The target is a putative antirestriction protein from Enterobacterales: MNTQTPAAFHVDRYVKMRFLPMLFSHDYVRAEHNVFLYASRFLSGYDGCEWEFIVLKKGGGFMQPCAAEWHFVSPDNGADLALSAEAAGLVITALVLNHRSWMYDRHDEPELCEHYCQRFRQLLAYAETHCEAAAIFRALD

The starting binder is a nanobody, numbered sequentially along its chain: QVQLQESGGGLVQAGGSLRLSCAASGSTSFRFETTWYRQAPGKQREWVATMDFIGDTEYASSVEGRFTLSRDNAKNTVYLQMNSLKPEDTAVYYCNLRRILRQYWGQGTQVTVSS

Modelled complex:
């Protein structure tokens, strides 16, 4: 009975080669690098870490950085927030998904653009129900 | 709350140069994703160049090597340096600032390249 499956759940690291293409399609190596660069830009004290892979029950997923809590700072919108690892992962992954959807649109890559748009919508739908939703959407503002 | 002003357009001979400016005013930082588009008469708007959130630049193949983006954070201004201009570069050039939940457009600046 699948009624007890949580809305978001960790996947084993040995399935990385399936998770990344599911989330980022065939250009997942560059997308994964975007995640690390955005974490370096926006998460105070980030200097590399292991990332967890989280699958969403209703489709899509996100990457989550290792520490328990992160300080998200963005001069772009003035955000200065304490986020849990899950909330930080949601924000960083959403930023990357959104960025790459626009990139594929500019390059007239409609299938890739739609893929990233779908993953972005799935992620935001999960974020709307999150206990840190206010902080998450402040960070994405 | 954010207003964009493009400037620097005009008439120039083929082979010449122009520098377009996109100046943002209001409560903003220039850490938005900044994109230049252009639209020639009777044609669809086409992408020209983008500077993303992390500062990496990307150019359409038709302008790569001739056009260069740069920014001056103190002036909240992004520049498009256009060298080796050709008549086919004639268009109205538009600046766009983008974040996930927000997008802003300028009114456009005319560039005309004569032979």
């Amino acid at each position: 009975m699948n009624t007890q499956t949580p809305a978001a759940f960790h996947v084993d690291r040995y399935v990385k080669m399936r998770f990344l293409p599911m989330l980022f399609s065939h250009d997942y190596v560059r997308a994964e690098h975007n995640v690390f660069l955005y974490a370096s830009r926006f998460l105070s004290g980030y200097d590399g870490c292991e990332w967890e892979f989280i699958v969403l029950k209703k489709g899509g997923g996100f990457m989550q950085p290792c520490a328990a809590e992160w300080h998200f700072v963005s001069p772009d919108n003035g955000a200065d927030l304490a986020l849990s690892a899950e909330a930080a992962g949601l924000v960083i992954t959403a930023l990357v998904l959104n960025h790459r959807s626009w990139m594929y649109d500019r390059h007239d890559e409609p299938e890739l653009c739609e893929h990233y748009c779908q993953r972005f919508r799935q992620l935001l739908a999960y974020a709307e129900t999150h206990c840190e939703a206010a902080a998450i959407f402040r960070a994405l503002d | 709350q954010v207003q964009l002003q493009e400037s620097g357009g005009g008439l120039v001979q083929a082979g010449g140069s122009l520098r377009l400016s996109c100046a943002a005013s209001g409560s903003t930082s220039f850490r938005f994703e900044t994109t230049w588009y252009r639209q020639a008469p009777g044609k669809q708007r086409e992408w020209v160049a983008t500077m993303d959130f992390i500062g990496d630049t990307e150019y359409a193949s038709s302008v790569e090597g001739r056009f260069t983006l740069s920014r001056d954070n103190a002036k909240n201004t992004v520049y498009l340096q256009m060298n080796s201009l050709k008549p086919e570069d004639t268009a109205v050039y538009y600046c766009n600032l983008r974040r996930i939940l927000r997008q802003y457009w300028g009114q456009g600046t005319q560039v005309t390249v004569s032979s």

All structures and outcomes here come from computational prediction, not from experiments.

The first design, Arg31His/Glu58Ser/Arg99Asp, is expected to reduce affinity. In the starting binder, Arg31 forms a salt bridge with the target's Asp76, Glu58 forms one with the target's Arg106, and Arg99 lies against the target's Asp76 and Asn77. The variant cannot be placed reliably on the target. Lost charge pairing is a plausible cause, though no single replacement can be blamed.

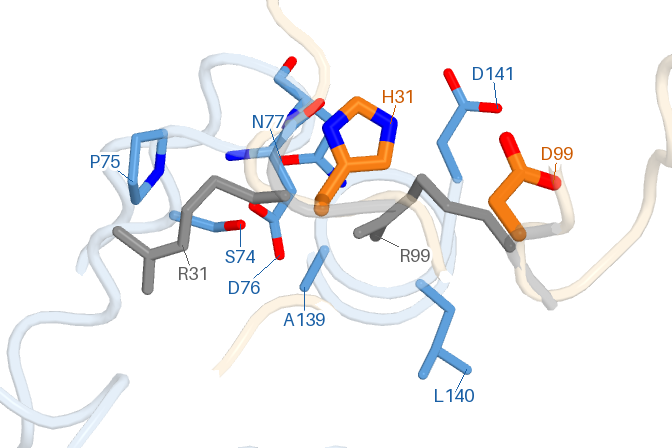
Arg31His and Arg99Asp laid onto the earlier pose near the target's Asp76, Asn77 and Asp141, with old side chains gray, new ones orange and target residues blue. In every panel, a dashed line is a polar contact in that particular model; the discussion ignores those that don't recur across predictions.

Arg98Thr, in CDR3, is also expected to lower affinity. The binder's arginine rests against the target's Trp102, despite the like charge of the target's Arg106 nearby. With threonine, the model finds no convincing binding arrangement, perhaps because a short side chain covers too little of the tryptophan ring. The starting design stays.

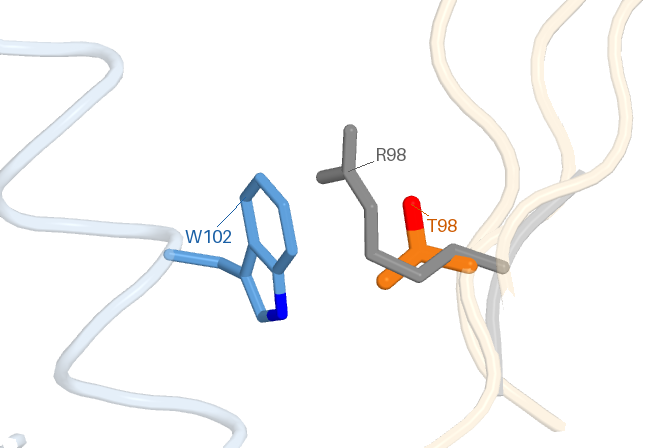
Arg98Thr beside the target's Trp102.

For Phe53Leu/Ile100Val, the prediction is a large gain in affinity. In CDR2, Phe53 offered a backbone hydrogen bond to the target's Arg41, whereas leucine nestles against the target's Tyr38 and Phe42. In CDR3, the smaller valine keeps isoleucine's contacts with the target's Leu95, Asn98, Phe120 and Leu140. The new hydrophobic packing may explain the gain, but neither replacement is tested alone. Both carry forward in the best design so far.

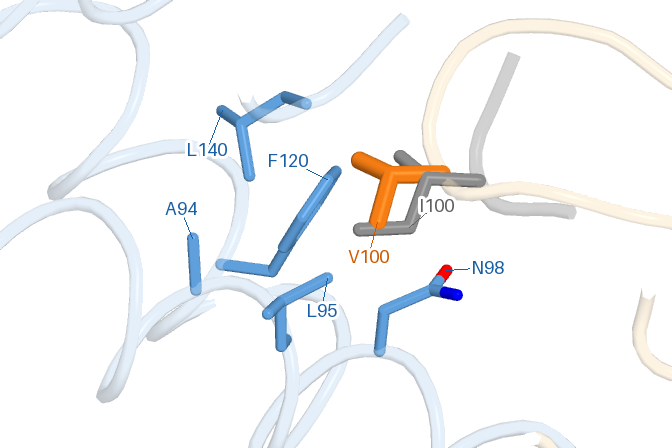
Ile100Val among the target's Leu95, Asn98, Phe120 and Leu140.

Glu58Asp is expected to leave affinity about the same. The shorter CDR2 acid still forms a salt bridge with the target's Arg106 and a hydrogen bond with its His107, so either length seems to serve. Glutamate stays.

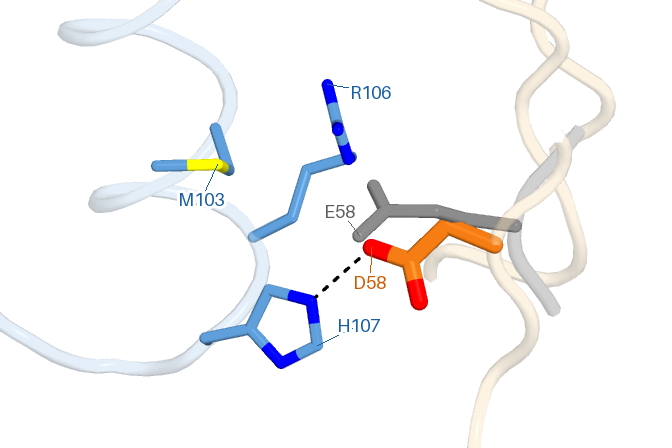
Glu58Asp near the target's Arg106 and His107.

A drop in affinity is predicted for Phe32Asp/Ile54Trp/Arg98Ser. In CDR1, aspartate puts a negative charge beside the target's Asp76, which phenylalanine only grazed. Trp54 keeps isoleucine's contacts with the target's Leu37 and Tyr38 but loses Arg41, and Ser98 hydrogen-bonds to the target's Trp102 instead of lying against it. Any of these could contribute, and none is kept.

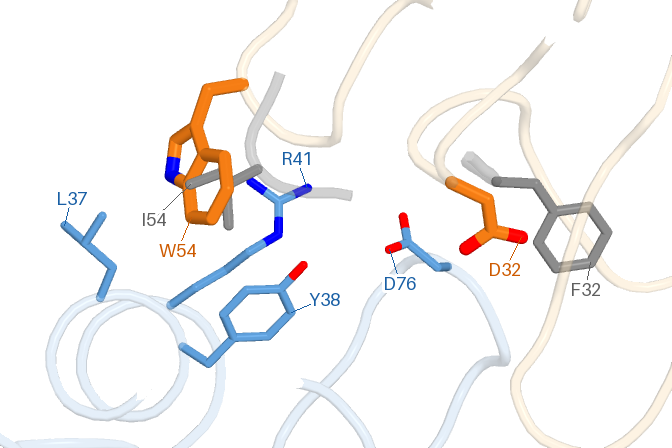
Ile54Trp and Phe32Asp with the target's Leu37, Tyr38, Arg41 and Asp76.

With Thr28Ser, expected affinity is essentially unchanged. Neither side chain makes lasting contact with the target from this CDR1 position. The binder's Phe30 and Arg31 pick up contacts, but with no evident benefit, and threonine remains.

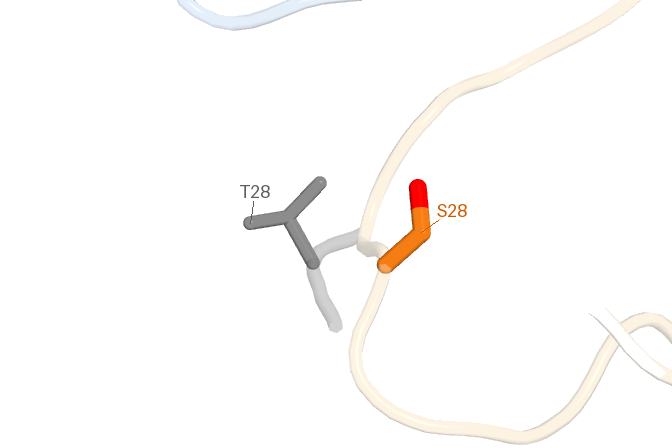
Thr28Ser, with the old binder laid onto the new pose and no target residue close enough to draw.

Phe32Lys is likewise expected to make little difference to affinity. Where phenylalanine brushed the target's Asp76, lysine lies against it and hydrogen-bonds to its backbone. The charges are complementary, yet no salt bridge appears, and the replacement is not adopted.

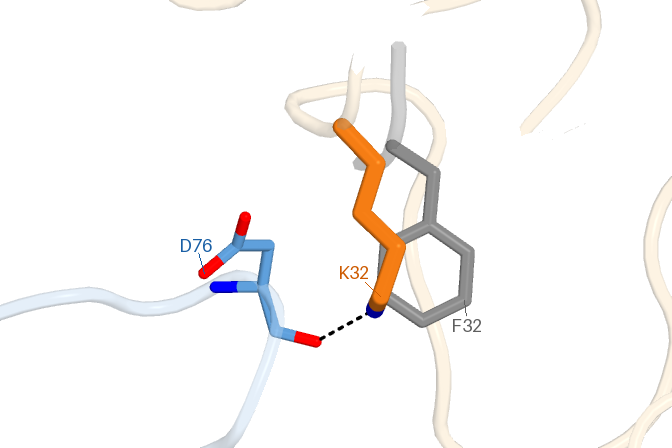
Phe32Lys beside the target's Asp76.

Ile54Thr is expected to reduce affinity sharply. The binder's isoleucine sits against the target's Leu37, Tyr38 and Arg41. Threonine packs only against Tyr38, with a backbone hydrogen bond to Arg41, and the binder's Arg71 now lies near that same positive residue. A smaller, more polar side chain probably leaves this helical surface poorly covered, so isoleucine stays.

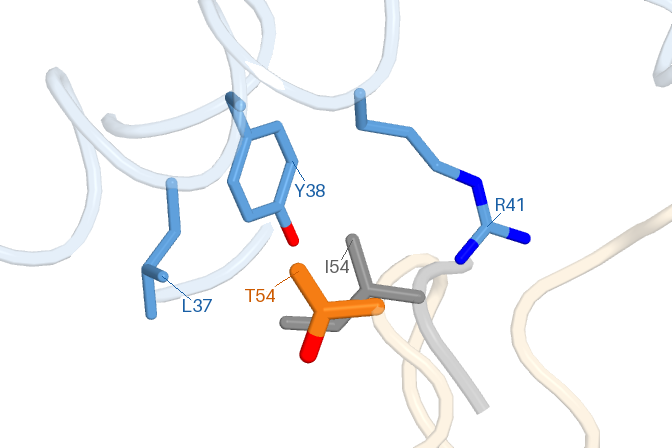
Ile54Thr with the target's Leu37, Tyr38 and Arg41.

The CDR1 design Phe30Met/Glu33Asp lowers predicted affinity. Position 30 has no stable contact before or after. Asp33 hydrogen-bonds to the target's His99, which glutamate only skimmed in the best design so far. Meanwhile, the binder's Arg99 and Val100 lose packing against the target's Asp141 and Leu95, respectively. These shifts do not clearly explain the decline, and the pair is dropped.

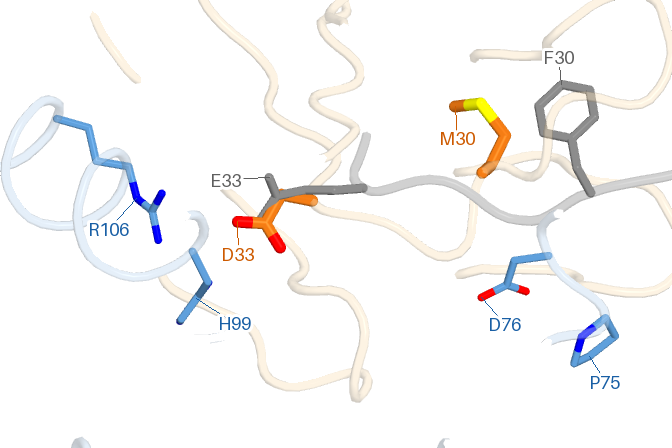
Glu33Asp and Phe30Met with the target's Pro75, Asp76, His99 and Arg106.

Leu101Phe is expected to enhance affinity. The CDR3 leucine touched the target's Phe137, Leu140 and Asp141. Phenylalanine keeps Phe137 and Leu140 and trades the acidic neighbor for Leu124. The larger ring probably fills this hydrophobic patch better, even though the binder's Arg99 and Val100 give up some packing. This becomes the best design so far.

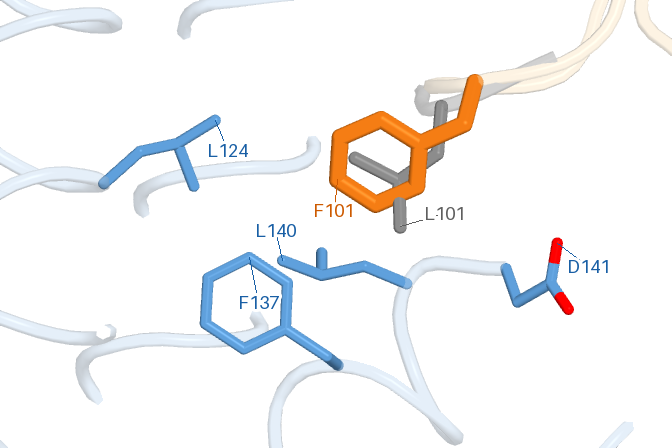
Leu101Phe with the target's Leu124, Phe137, Leu140 and Asp141.

Predicted affinity rises with Gly55Glu/Asp56Glu/Glu58Asp, all in CDR2. Position 55 remains out of steady contact, and position 56 still only grazes the target's Leu37. Asp58 keeps the hydrogen bond to the target's His107 but loses the salt bridge to its Arg106, while the binder's Arg99 regains packing against the target's Asp141. The contacts offer no clear explanation. Glu58Asp alone was neutral earlier, so the other replacements or the combination may be responsible. All three carry forward.

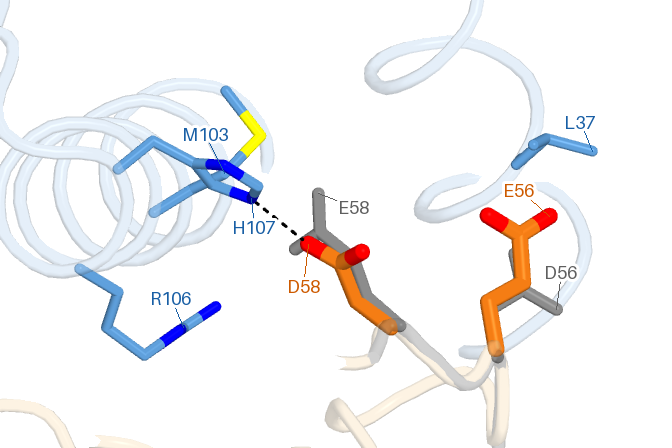
Glu58Asp and Asp56Glu with the target's Leu37, Arg106 and His107.

Little change in affinity is expected from Arg98His. Histidine keeps arginine's packing against the target's Trp102 and removes the like-charge pairing with the target's Arg106. Given the earlier threonine result, covering the tryptophan seems to matter more here than charge. Arginine is retained.

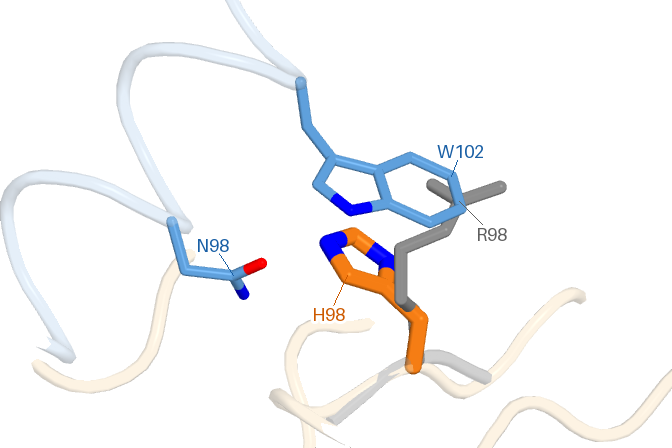
Arg98His near the target's Asn98 and Trp102.

Phe101Arg leaves predicted affinity roughly where it was. Arginine loses the ring's contacts with the target's Leu124 and Leu140, but still lies against Phe137 and forms a salt bridge with Asp141. The charge pair, perhaps helped by new CDR1 contacts, may offset the lost packing. Phenylalanine stays.

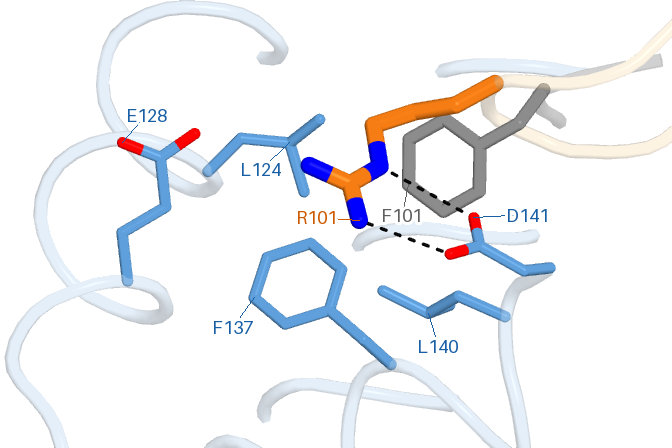
Phe101Arg with the target's Leu124, Phe137, Leu140 and Asp141.

Asp52Asn/Leu53Tyr/Val100Phe is expected to reduce affinity greatly. Asn52 loses aspartate's contact with the target's His99. Tyr53 leaves the target's Tyr38 and Phe42, lying against His99 instead and making a backbone hydrogen bond to Arg41, much as the original phenylalanine did. Phe100 keeps valine's neighbors and also reaches the target's Ala94 and Leu95, while the binder's Glu33 loses its hydrogen bond to the target's His99. The bulky rings may disturb the fit, but the effects cannot be separated. The design is set aside.

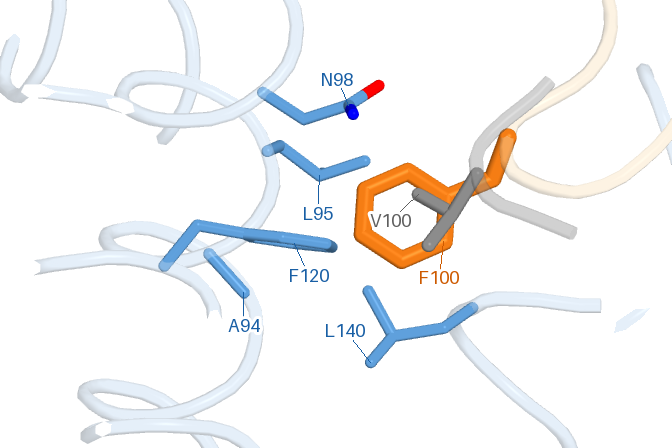
Val100Phe among the target's Ala94, Leu95, Asn98, Phe120 and Leu140.

Affinity is expected to hold steady with Arg99Ser. The CDR3 arginine forms a salt bridge with the target's Asp76 and hydrogen bonds with the backbone of its Ala139, Leu140 and Asp141. Serine merely brushes the target's Asn98, although the binder's Phe101 gains contact with the target's Asp141. The arginine's polar network evidently adds less than its appearance suggests, but without a gain, serine is not adopted.

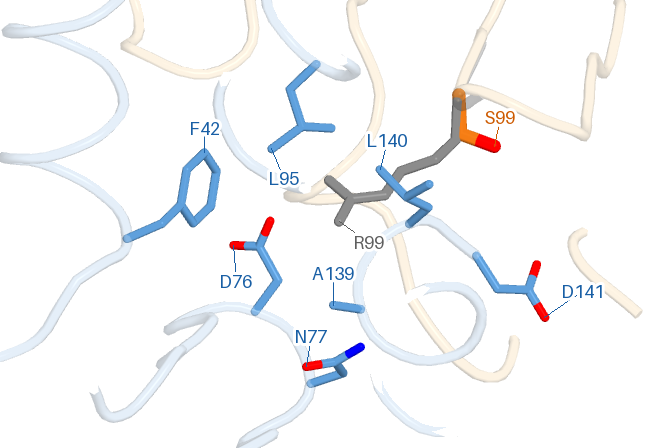
Arg99Ser with the target's Asp76, Ala139, Leu140 and Asp141.

For Ile54Leu, the prediction is about the same affinity. Leucine covers the target's Leu37, Tyr38 and Arg41 as isoleucine does. The binder's Leu53 loses its packing against the target's Tyr38 and Phe42, while the binder's Arg31 gains a salt bridge with the target's Asp76, possibly in compensation. Isoleucine stays.

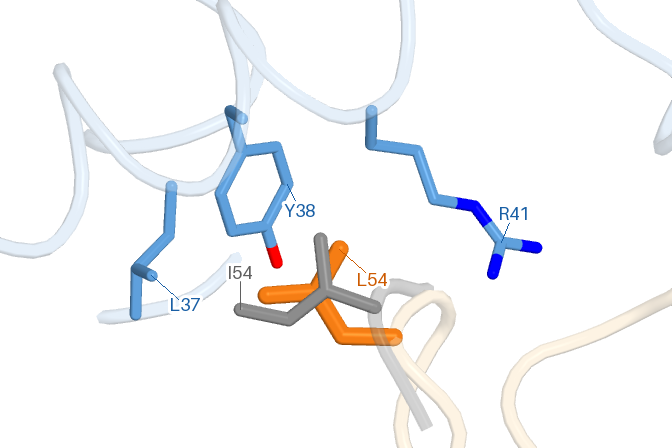
Ile54Leu with the target's Leu37, Tyr38 and Arg41.

The best design overall carries Phe53Leu/Gly55Glu/Asp56Glu/Glu58Asp/Ile100Val/Leu101Phe. Its interface is modelled with confidence, and its predicted affinity is far above that of the start.

Its sequence is: QVQLQESGGGLVQAGGSLRLSCAASGSTSFRFETTWYRQAPGKQREWVATMDLIEETDYASSVEGRFTLSRDNAKNTVYLQMNSLKPEDTAVYYCNLRRVFRQYWGQGTQVTVSS

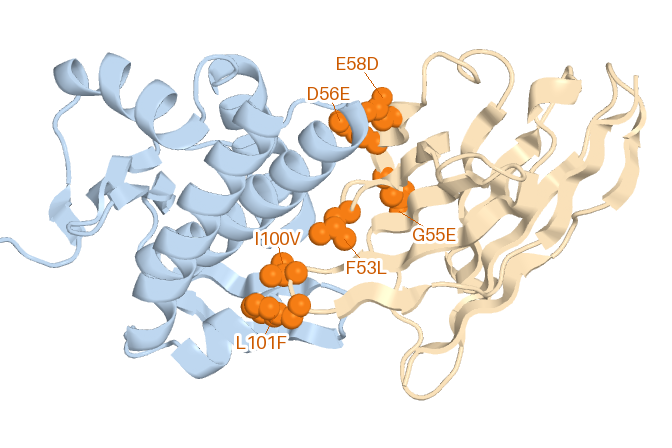
The final complex, with the target pale blue, the binder pale orange and side chains that differ from the start as orange spheres.

The predictions favor a binder that covers the target's hydrophobic patches with well-sized side chains. In CDR2, isoleucine or leucine at 54 suits the target's Leu37, Tyr38 and Arg41, and leucine at 53 meets its Tyr38 and Phe42. In CDR3, valine at 100 fits against the target's Asn98, Phe120 and Leu140, although the evidence for positions 53 and 100 comes only from combined replacements. Position 101 favors phenylalanine against the target's Leu124, Phe137 and Leu140, or arginine paired with its Asp141. Position 98 needs a side chain that can lie against the target's Trp102, such as arginine or histidine.

Around these, the binder's Glu33, Trp47, Thr50, Asp52 and Asp58 meet the target's His99, Arg106 and His107, and the binder's Arg102 pairs with the target's Asp141. Not every contact is essential: binder position 99 tolerates serine, and lysine at 32 adds nothing evident. The predictions argue most directly against threonine at 54 or 98. More tentatively, since these came in combinations, they discourage large rings at 53, 54 and 100 and acidic side chains facing the target's Asp76.